The target, a putative acetyltransferase from Alphaproteobacteria: MDIAYIHKGLITGWRSACEQVAAEKAYLGLVSLPPFDPERALPNRMIARNWPMYCALDEGRVVGWVDIIPNEVPECAHRGTLGMGLLASHRGRGLGSRLLEAALGHAPESGLTKVELAVYTSNVSAISLFLKFGFTEAGMWRDYRRLDGVTYDALLMERFLV

The starting design, an 83-residue minibinder: SKYTEEEIAELDDLAYDFVDEALDQGNNPLDQSEGDYLSGELYVTVEEIGDRIFAKIFQFNLGSIAPPKTYLVDITDYIRERQ

The predicted pose of the binder on its target:
Amino acid sequence: MDIAYIHKGLITGWRSACEQVAAEKAYLGLVSLPPFDPERALPNRMIARNWPMYCALDEGRVVGWVDIIPNEVPECAHRGTLGMGLLASHRGRGLGSRLLEAALGHAPESGLTKVELAVYTSNVSAISLFLKFGFTEAGMWRDYRRLDGVTYDALLMERFLV
Amino acid sequence: SKYTEEEIAELDDLAYDFVDEALDQGNNPLDQSEGDYLSGELYVTVEEIGDRIFAKIFQFNLGSIAPPKTYLVDITDYIRERQ
Repeated sequence: MDIAYIHKGLITGWRSACEQVAAEKAYLGLVSLPPFDPERALPNRMIARNWPMYCALDEGRVVGWVDIIPNEVPECAHRGTLGMGLLASHRGRGLGSRLLEAALGHAPESGLTKVELAVYTSNVSAISLFLKFGFTEAGMWRDYRRLDGVTYDALLMERFLV
Repeated sequence: SKYTEEEIAELDDLAYDFVDEALDQGNNPLDQSEGDYLSGELYVTVEEIGDRIFAKIFQFNLGSIAPPKTYLVDITDYIRERQ
């Protein structure tokens, strides 16, 4: 299984992986995604700006992703926000570590000195992974989301790159 | 709607162009009085309100838990310049 920088040939596979993880209702903020247009999707901007975005590939199929999106406000552009996911079939195999290693290694090249994320407290595996990669807790929002009778708390985490 | 389905698709493309042009130039397409900026992934359509045409911008992040946001930006003059 390989880790690859995003390219146009991966955009549809990336969208499909996002849809599958979103549909689990457990890890991402959205449960249904807006209509997909591969020519206007986020990867196009990431490629054009050489921003950190990587896919985990299993025989050419996208099974996971990571992106770090620099803040668009010039005064905050030193901060990037991390998002990631893995298909259920490919969790617990070290792919999350490989994705994070690639994205965090790339981040300084994009002018970032700090990476931030938010994660549901119920996502113990992701929190453990972020702790291993030097993220620390910056705060918590309780009762952050209510979905299908389940309440979710959000843990805010950050890592300084310098 | 005053527009056919095909015309709405063309207007949607112009609304995307409005947003993309601003972002490519390092500018904020949102009304500056709102005090907000765009980030993450965007899905843009048009919305008609009276005789004005707005870009309806749905901002979201697929890899994160951040809630989506929706913005409306009046693009009537931008559209008129391209018709």

The binder's first helix lies against target R40, and its first two strands cover target L30, P34, P35 and L42. A binder loop spanning positions 62 to 68 makes backbone hydrogen bonds with target G29 and M84 and sets I65 among nonpolar and aromatic side chains. All structures and changes in binding described here are computed, not measured.

What does Y16W do, at a binder helix position where tyrosine rests against target R40?

Prediction: Predicted affinity rises, and this variant becomes the running best. Tryptophan also lies on R40, while binder E41 gains contact with target A41 and a hydrogen bond to the backbone of target L42. The broader ring probably covers the arginine better.

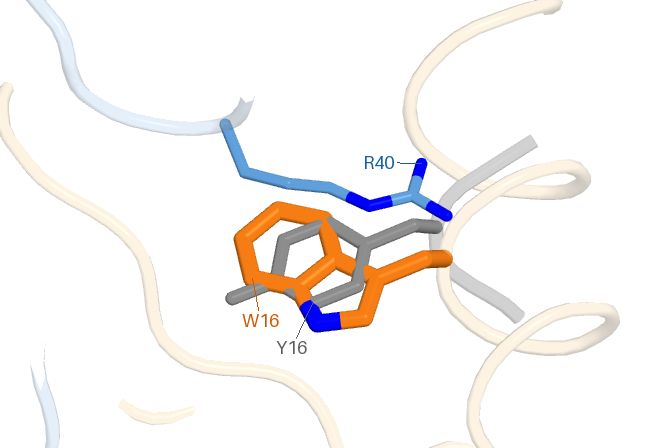
Y16W beside target R40, with the old side chain in gray, the new one in orange and the target in blue. Only one of the repeated predictions is pictured each time, with dashes for its possible hydrogen bonds; the text follows the consensus of the predictions, so the two can differ.

Binder E41, on the first strand, now touches target A41 and L42. How does E41D fare?

Prediction: The swap raises predicted affinity and is carried forward. Aspartate gives up A41 but keeps both the packing and the hydrogen bond with L42. A shorter acid may hold that arrangement with less flexibility to lose.

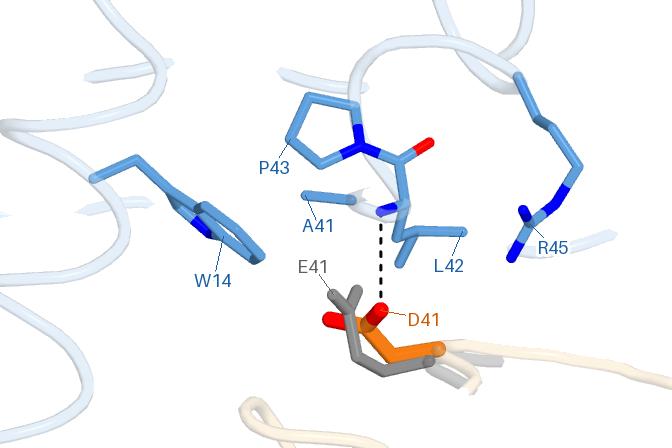
E41D among target W14, A41, L42 and R45.

What follows from G40L, where the binder's loop glycine hydrogen-bonds through its backbone to target R45?

Prediction: Predicted affinity falls steeply, so glycine stays. Leucine meets target I69 and binder S39 reaches target W51, but the R45 bond disappears, as does the salt bridge from binder D17 to target R40. A bulky side chain here may force the loop to shift.

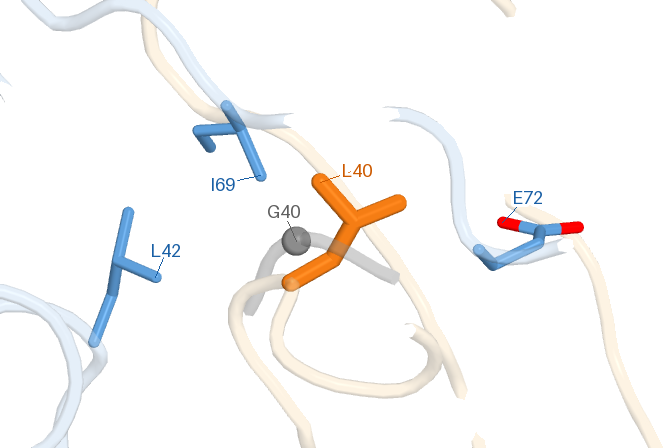
G40L with target L42, I69 and E72.

Binder F58 sits on target P34, and binder A66 grazes target Y144. What about F58L+A66E?

Prediction: The pair lowers predicted affinity and is dropped. Leucine still contacts P34, while glutamate only brushes target T81 and Y144. Losing a ring against proline could be costly, as could adding an unpartnered charge, but the effects cannot be separated.

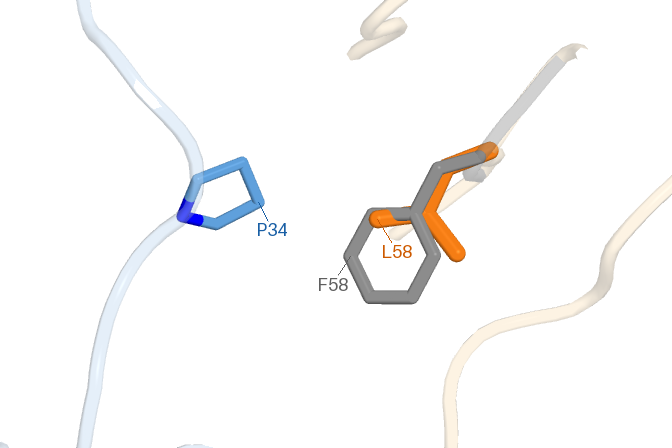
F58L next to target P34.

How does F60L+L62G do, given that binder F60 covers target L30 and P34, and binder L62 meets target W14, C18 and L33?

Prediction: There is a large fall in predicted affinity, and neither swap is kept. L60 retains the ring's partners, but G62 merely skims target L28 and W65. Binder F58 loses P34, while binder P67 gains target Y144. Stripping away so much side chain plausibly loosens the fit, though neither swap is tested alone.

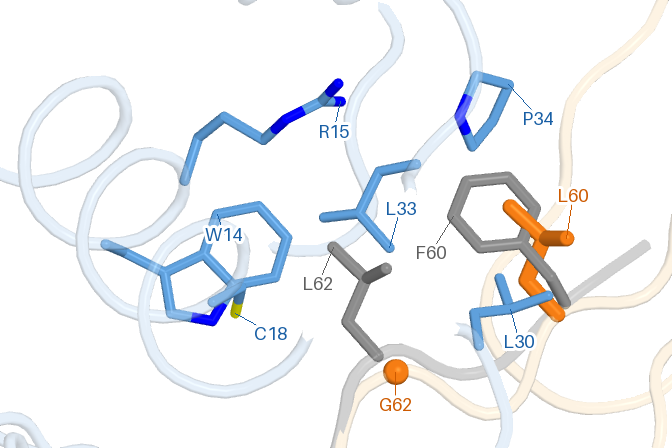
F60L+L62G with target W14, C18, L30, L33 and P34.

Binder I65 nestles among target L28, A118, V119, Y120, Y144 and A154. What happens with I65R?

Prediction: Predicted affinity falls sharply, and isoleucine remains. R65 hydrogen-bonds with target Y27, A118 and Y144 but no longer packs against V119 or A154, and binder S64 loses its backbone bond to target G29. The new bonds probably cannot repay the cost of placing a long, charged chain in a largely nonpolar pocket.

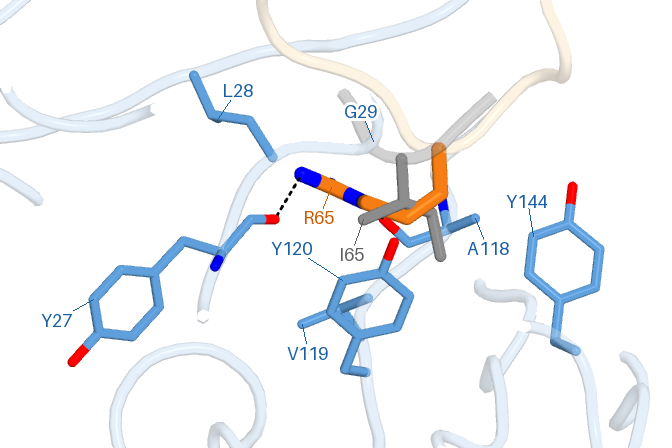
I65R amid target Y27, L28, A118, Y120 and Y144.

What is the effect of D13L+D41E, where binder D13 lightly touches target R40 and binder D41 hydrogen-bonds to the backbone of target L42?

Prediction: This variant falls far below the running best in predicted affinity and is set aside. L13 stays at the fringe of R40, and E41 touches L42 without the hydrogen bond. Binder D17 loses its R40 salt bridge, although binder P67 picks up target Y144. Reversing the earlier E41D gain likely explains part of the fall, leaving the share of D13L uncertain.

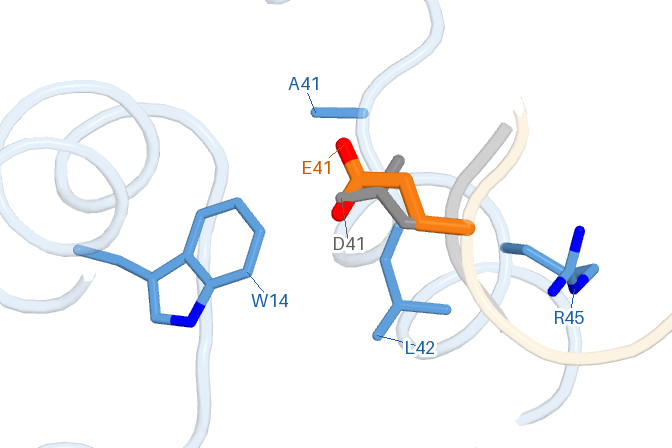
D41E near target W14, A41, L42 and R45.

Binder D20 forms a salt bridge with target R40, while binder L62 lies against target W14, C18 and L33. What does D20L+L62D bring?

Prediction: Predicted affinity rises, and both swaps join the running best. L20 leans on R40, which loses its salt bridge with binder D17 too. D62 keeps W14 and C18, and binder F60 takes over L33. Leucine may suit the arginine's hydrocarbon stem, but neither swap can be credited alone, and the contacts do not explain why an acid is accepted at 62.

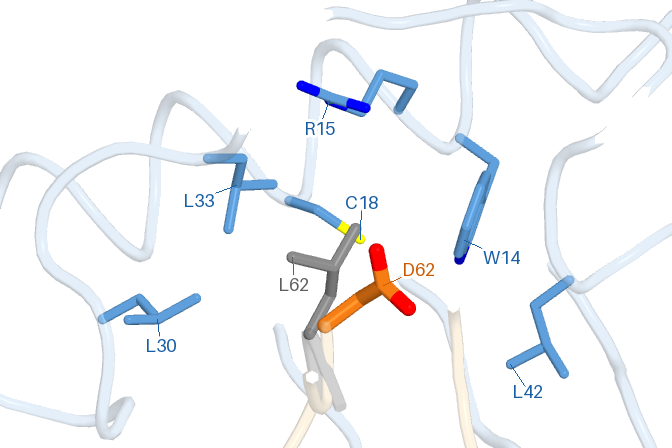
L62D with target W14, R15, C18 and L33.

What of W16D, which replaces the binder tryptophan lying on target R40?

Prediction: Predicted affinity falls a long way, so tryptophan is retained. The variant cannot be placed reliably on the target, leaving its contacts unknown. The result suggests that an opposite charge is no substitute for a broad ring here.

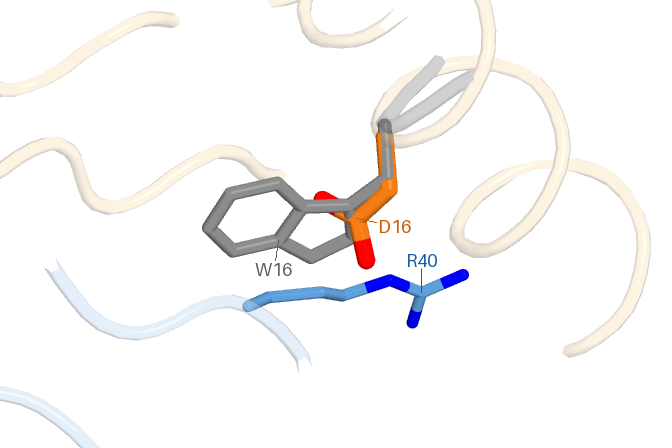
W16D overlaid on the earlier design's pose, beside target R40.

Binder P68, in the loop, contacts target L30. How does P68L compare?

Prediction: Predicted affinity is about level, and proline stays. Leucine only grazes target L30 and P34. Binder D24 gains a salt bridge to target R49, while binder Y43 and I65 lose target P34 and L28, respectively. These changes may roughly cancel.

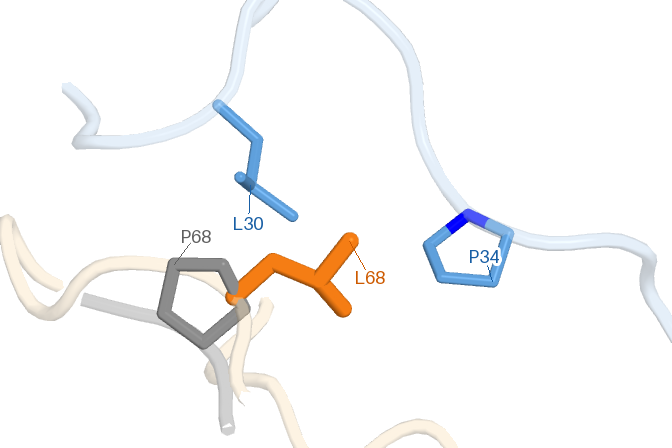
P68L alongside target L30 and P34.

What happens with Y37V, where the binder's loop tyrosine spans target E72, V73 and P74?

Prediction: Little changes in predicted affinity, and the running best stands. Valine reaches E72 and V73 but not P74, suggesting that the ring's extra reach adds little.

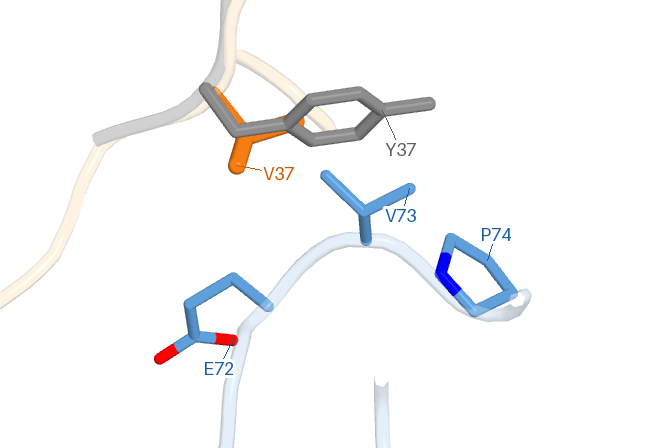
Y37V facing target E72, V73 and P74.

Binder Y43, on the first strand, lies across target P34 and P35. What does Y43F do?

Prediction: Predicted affinity holds roughly steady, and the swap is not adopted. Phenylalanine meets both prolines, so the hydroxyl appears dispensable.

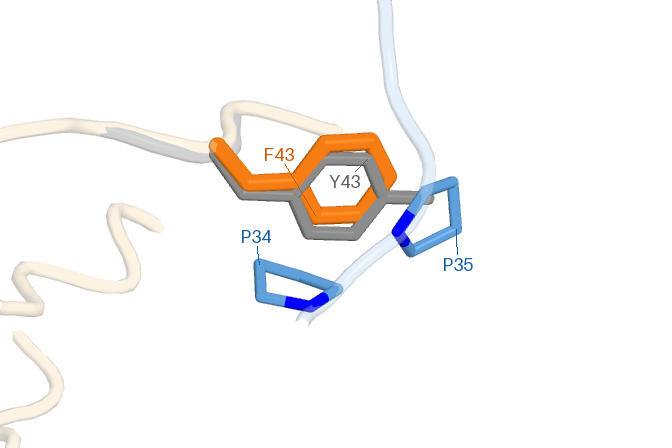
Y43F with target P34 and P35.

And F58W, at the binder's second-strand contact with target P34?

Prediction: The variant roughly matches the running best in predicted affinity, and F58 remains. Tryptophan sits on the same proline and finds no new partner, which may be why its size brings no benefit.

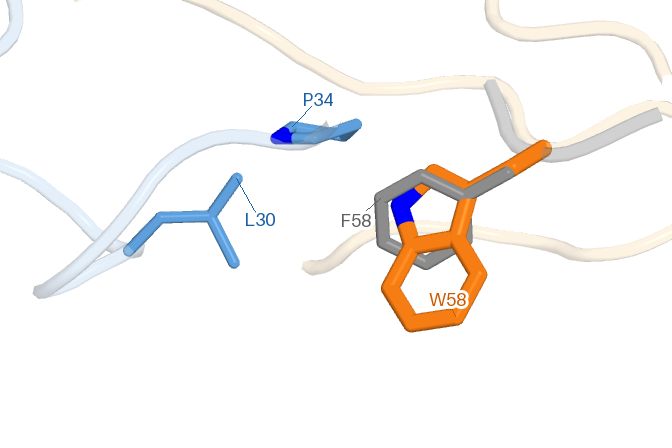
F58W near target L30 and P34.

How does W16F fare, exchanging the binder ring on target R40 for another aromatic?

Prediction: Predicted affinity falls heavily, and W16 is kept. Phenylalanine still touches R40, so the contacts alone do not explain the drop. Tryptophan's larger, more electron-rich ring may interact better with the positive charge, consistent with its advantage over tyrosine and aspartate.

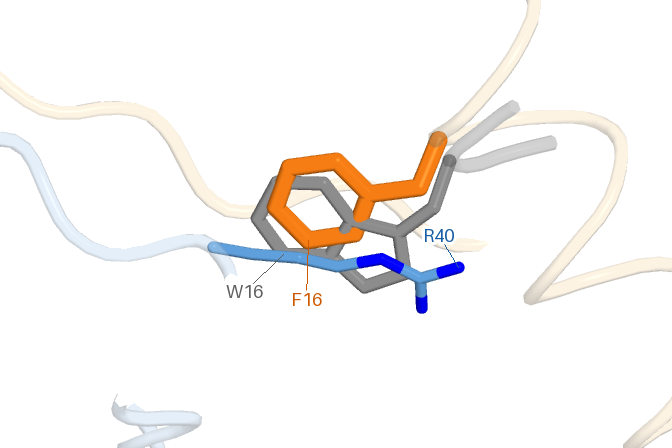
W16F against target R40.

Binder L20 rests on target R40 from the first helix. What follows from L20P?

Prediction: A steep fall in predicted affinity leaves leucine in place. No dependable bound arrangement emerges. Proline lacks the backbone amide hydrogen that a helix relies on, so it probably distorts this segment.

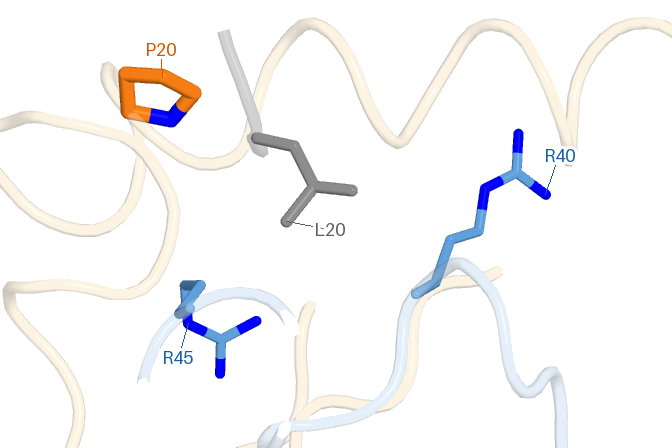
L20P superimposed on the earlier design's pose, with target R40 and R45.

What does I65F do, where the binder's isoleucine occupies the pocket lined by target L28, A118, V119, Y120, Y144 and A154?

Prediction: Predicted affinity falls greatly, and I65 stays. The ring keeps most of those neighbors, trades A154 for target G29 and comes with a backbone hydrogen bond to Y144. However, binder D62 leaves target W14 and C18, and binder G63 loses its backbone bond to target M84. Phenylalanine seems too bulky to fit without displacing the loop.

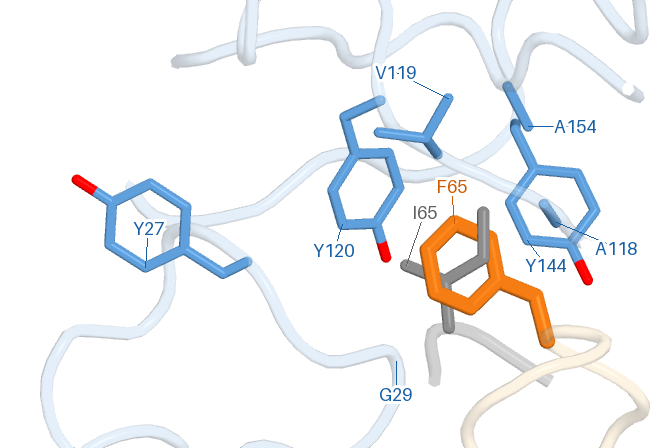
I65F among target G29, A118, V119, Y120, Y144 and A154.

The best design overall carries Y16W+D20L+E41D+L62D. Its predicted affinity is far above that of the start, and its interface is modelled with confidence.

Its sequence: SKYTEEEIAELDDLAWDFVLEALDQGNNPLDQSEGDYLSGDLYVTVEEIGDRIFAKIFQFNDGSIAPPKTYLVDITDYIRERQ

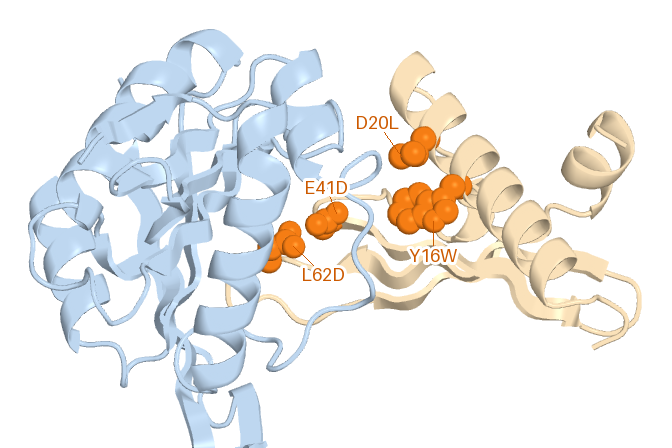
The whole final complex, with the target in pale blue, the binder in pale orange and side chains that differ from the start as orange spheres.

What does this target want from a binder?

Around target R40, the predictions favor an intact helix with tryptophan at binder position 16, accompanied in the best design by L20 and a salt bridge from D13. At binder position 41 they favor a short acid bonded to the backbone of target L42, with glycine just before it. In the pocket around target A118 and Y120, they prefer compact, nonpolar isoleucine at 65, with binder G63 and S64 keeping their backbone bonds. Binder L20 and D62 are supported only as a pair.

Aromatic rings at binder positions 43, 58 and 60 cover the patch around target P34, with some freedom in ring type at 43 and 58. Positions 37 and 68 also tolerate the swaps tried. The predictions argue against a smaller ring or an acid at 16, proline at 20, bulk at 40, and arginine or a large ring at 65, as well as shrinking 60 and 62 together.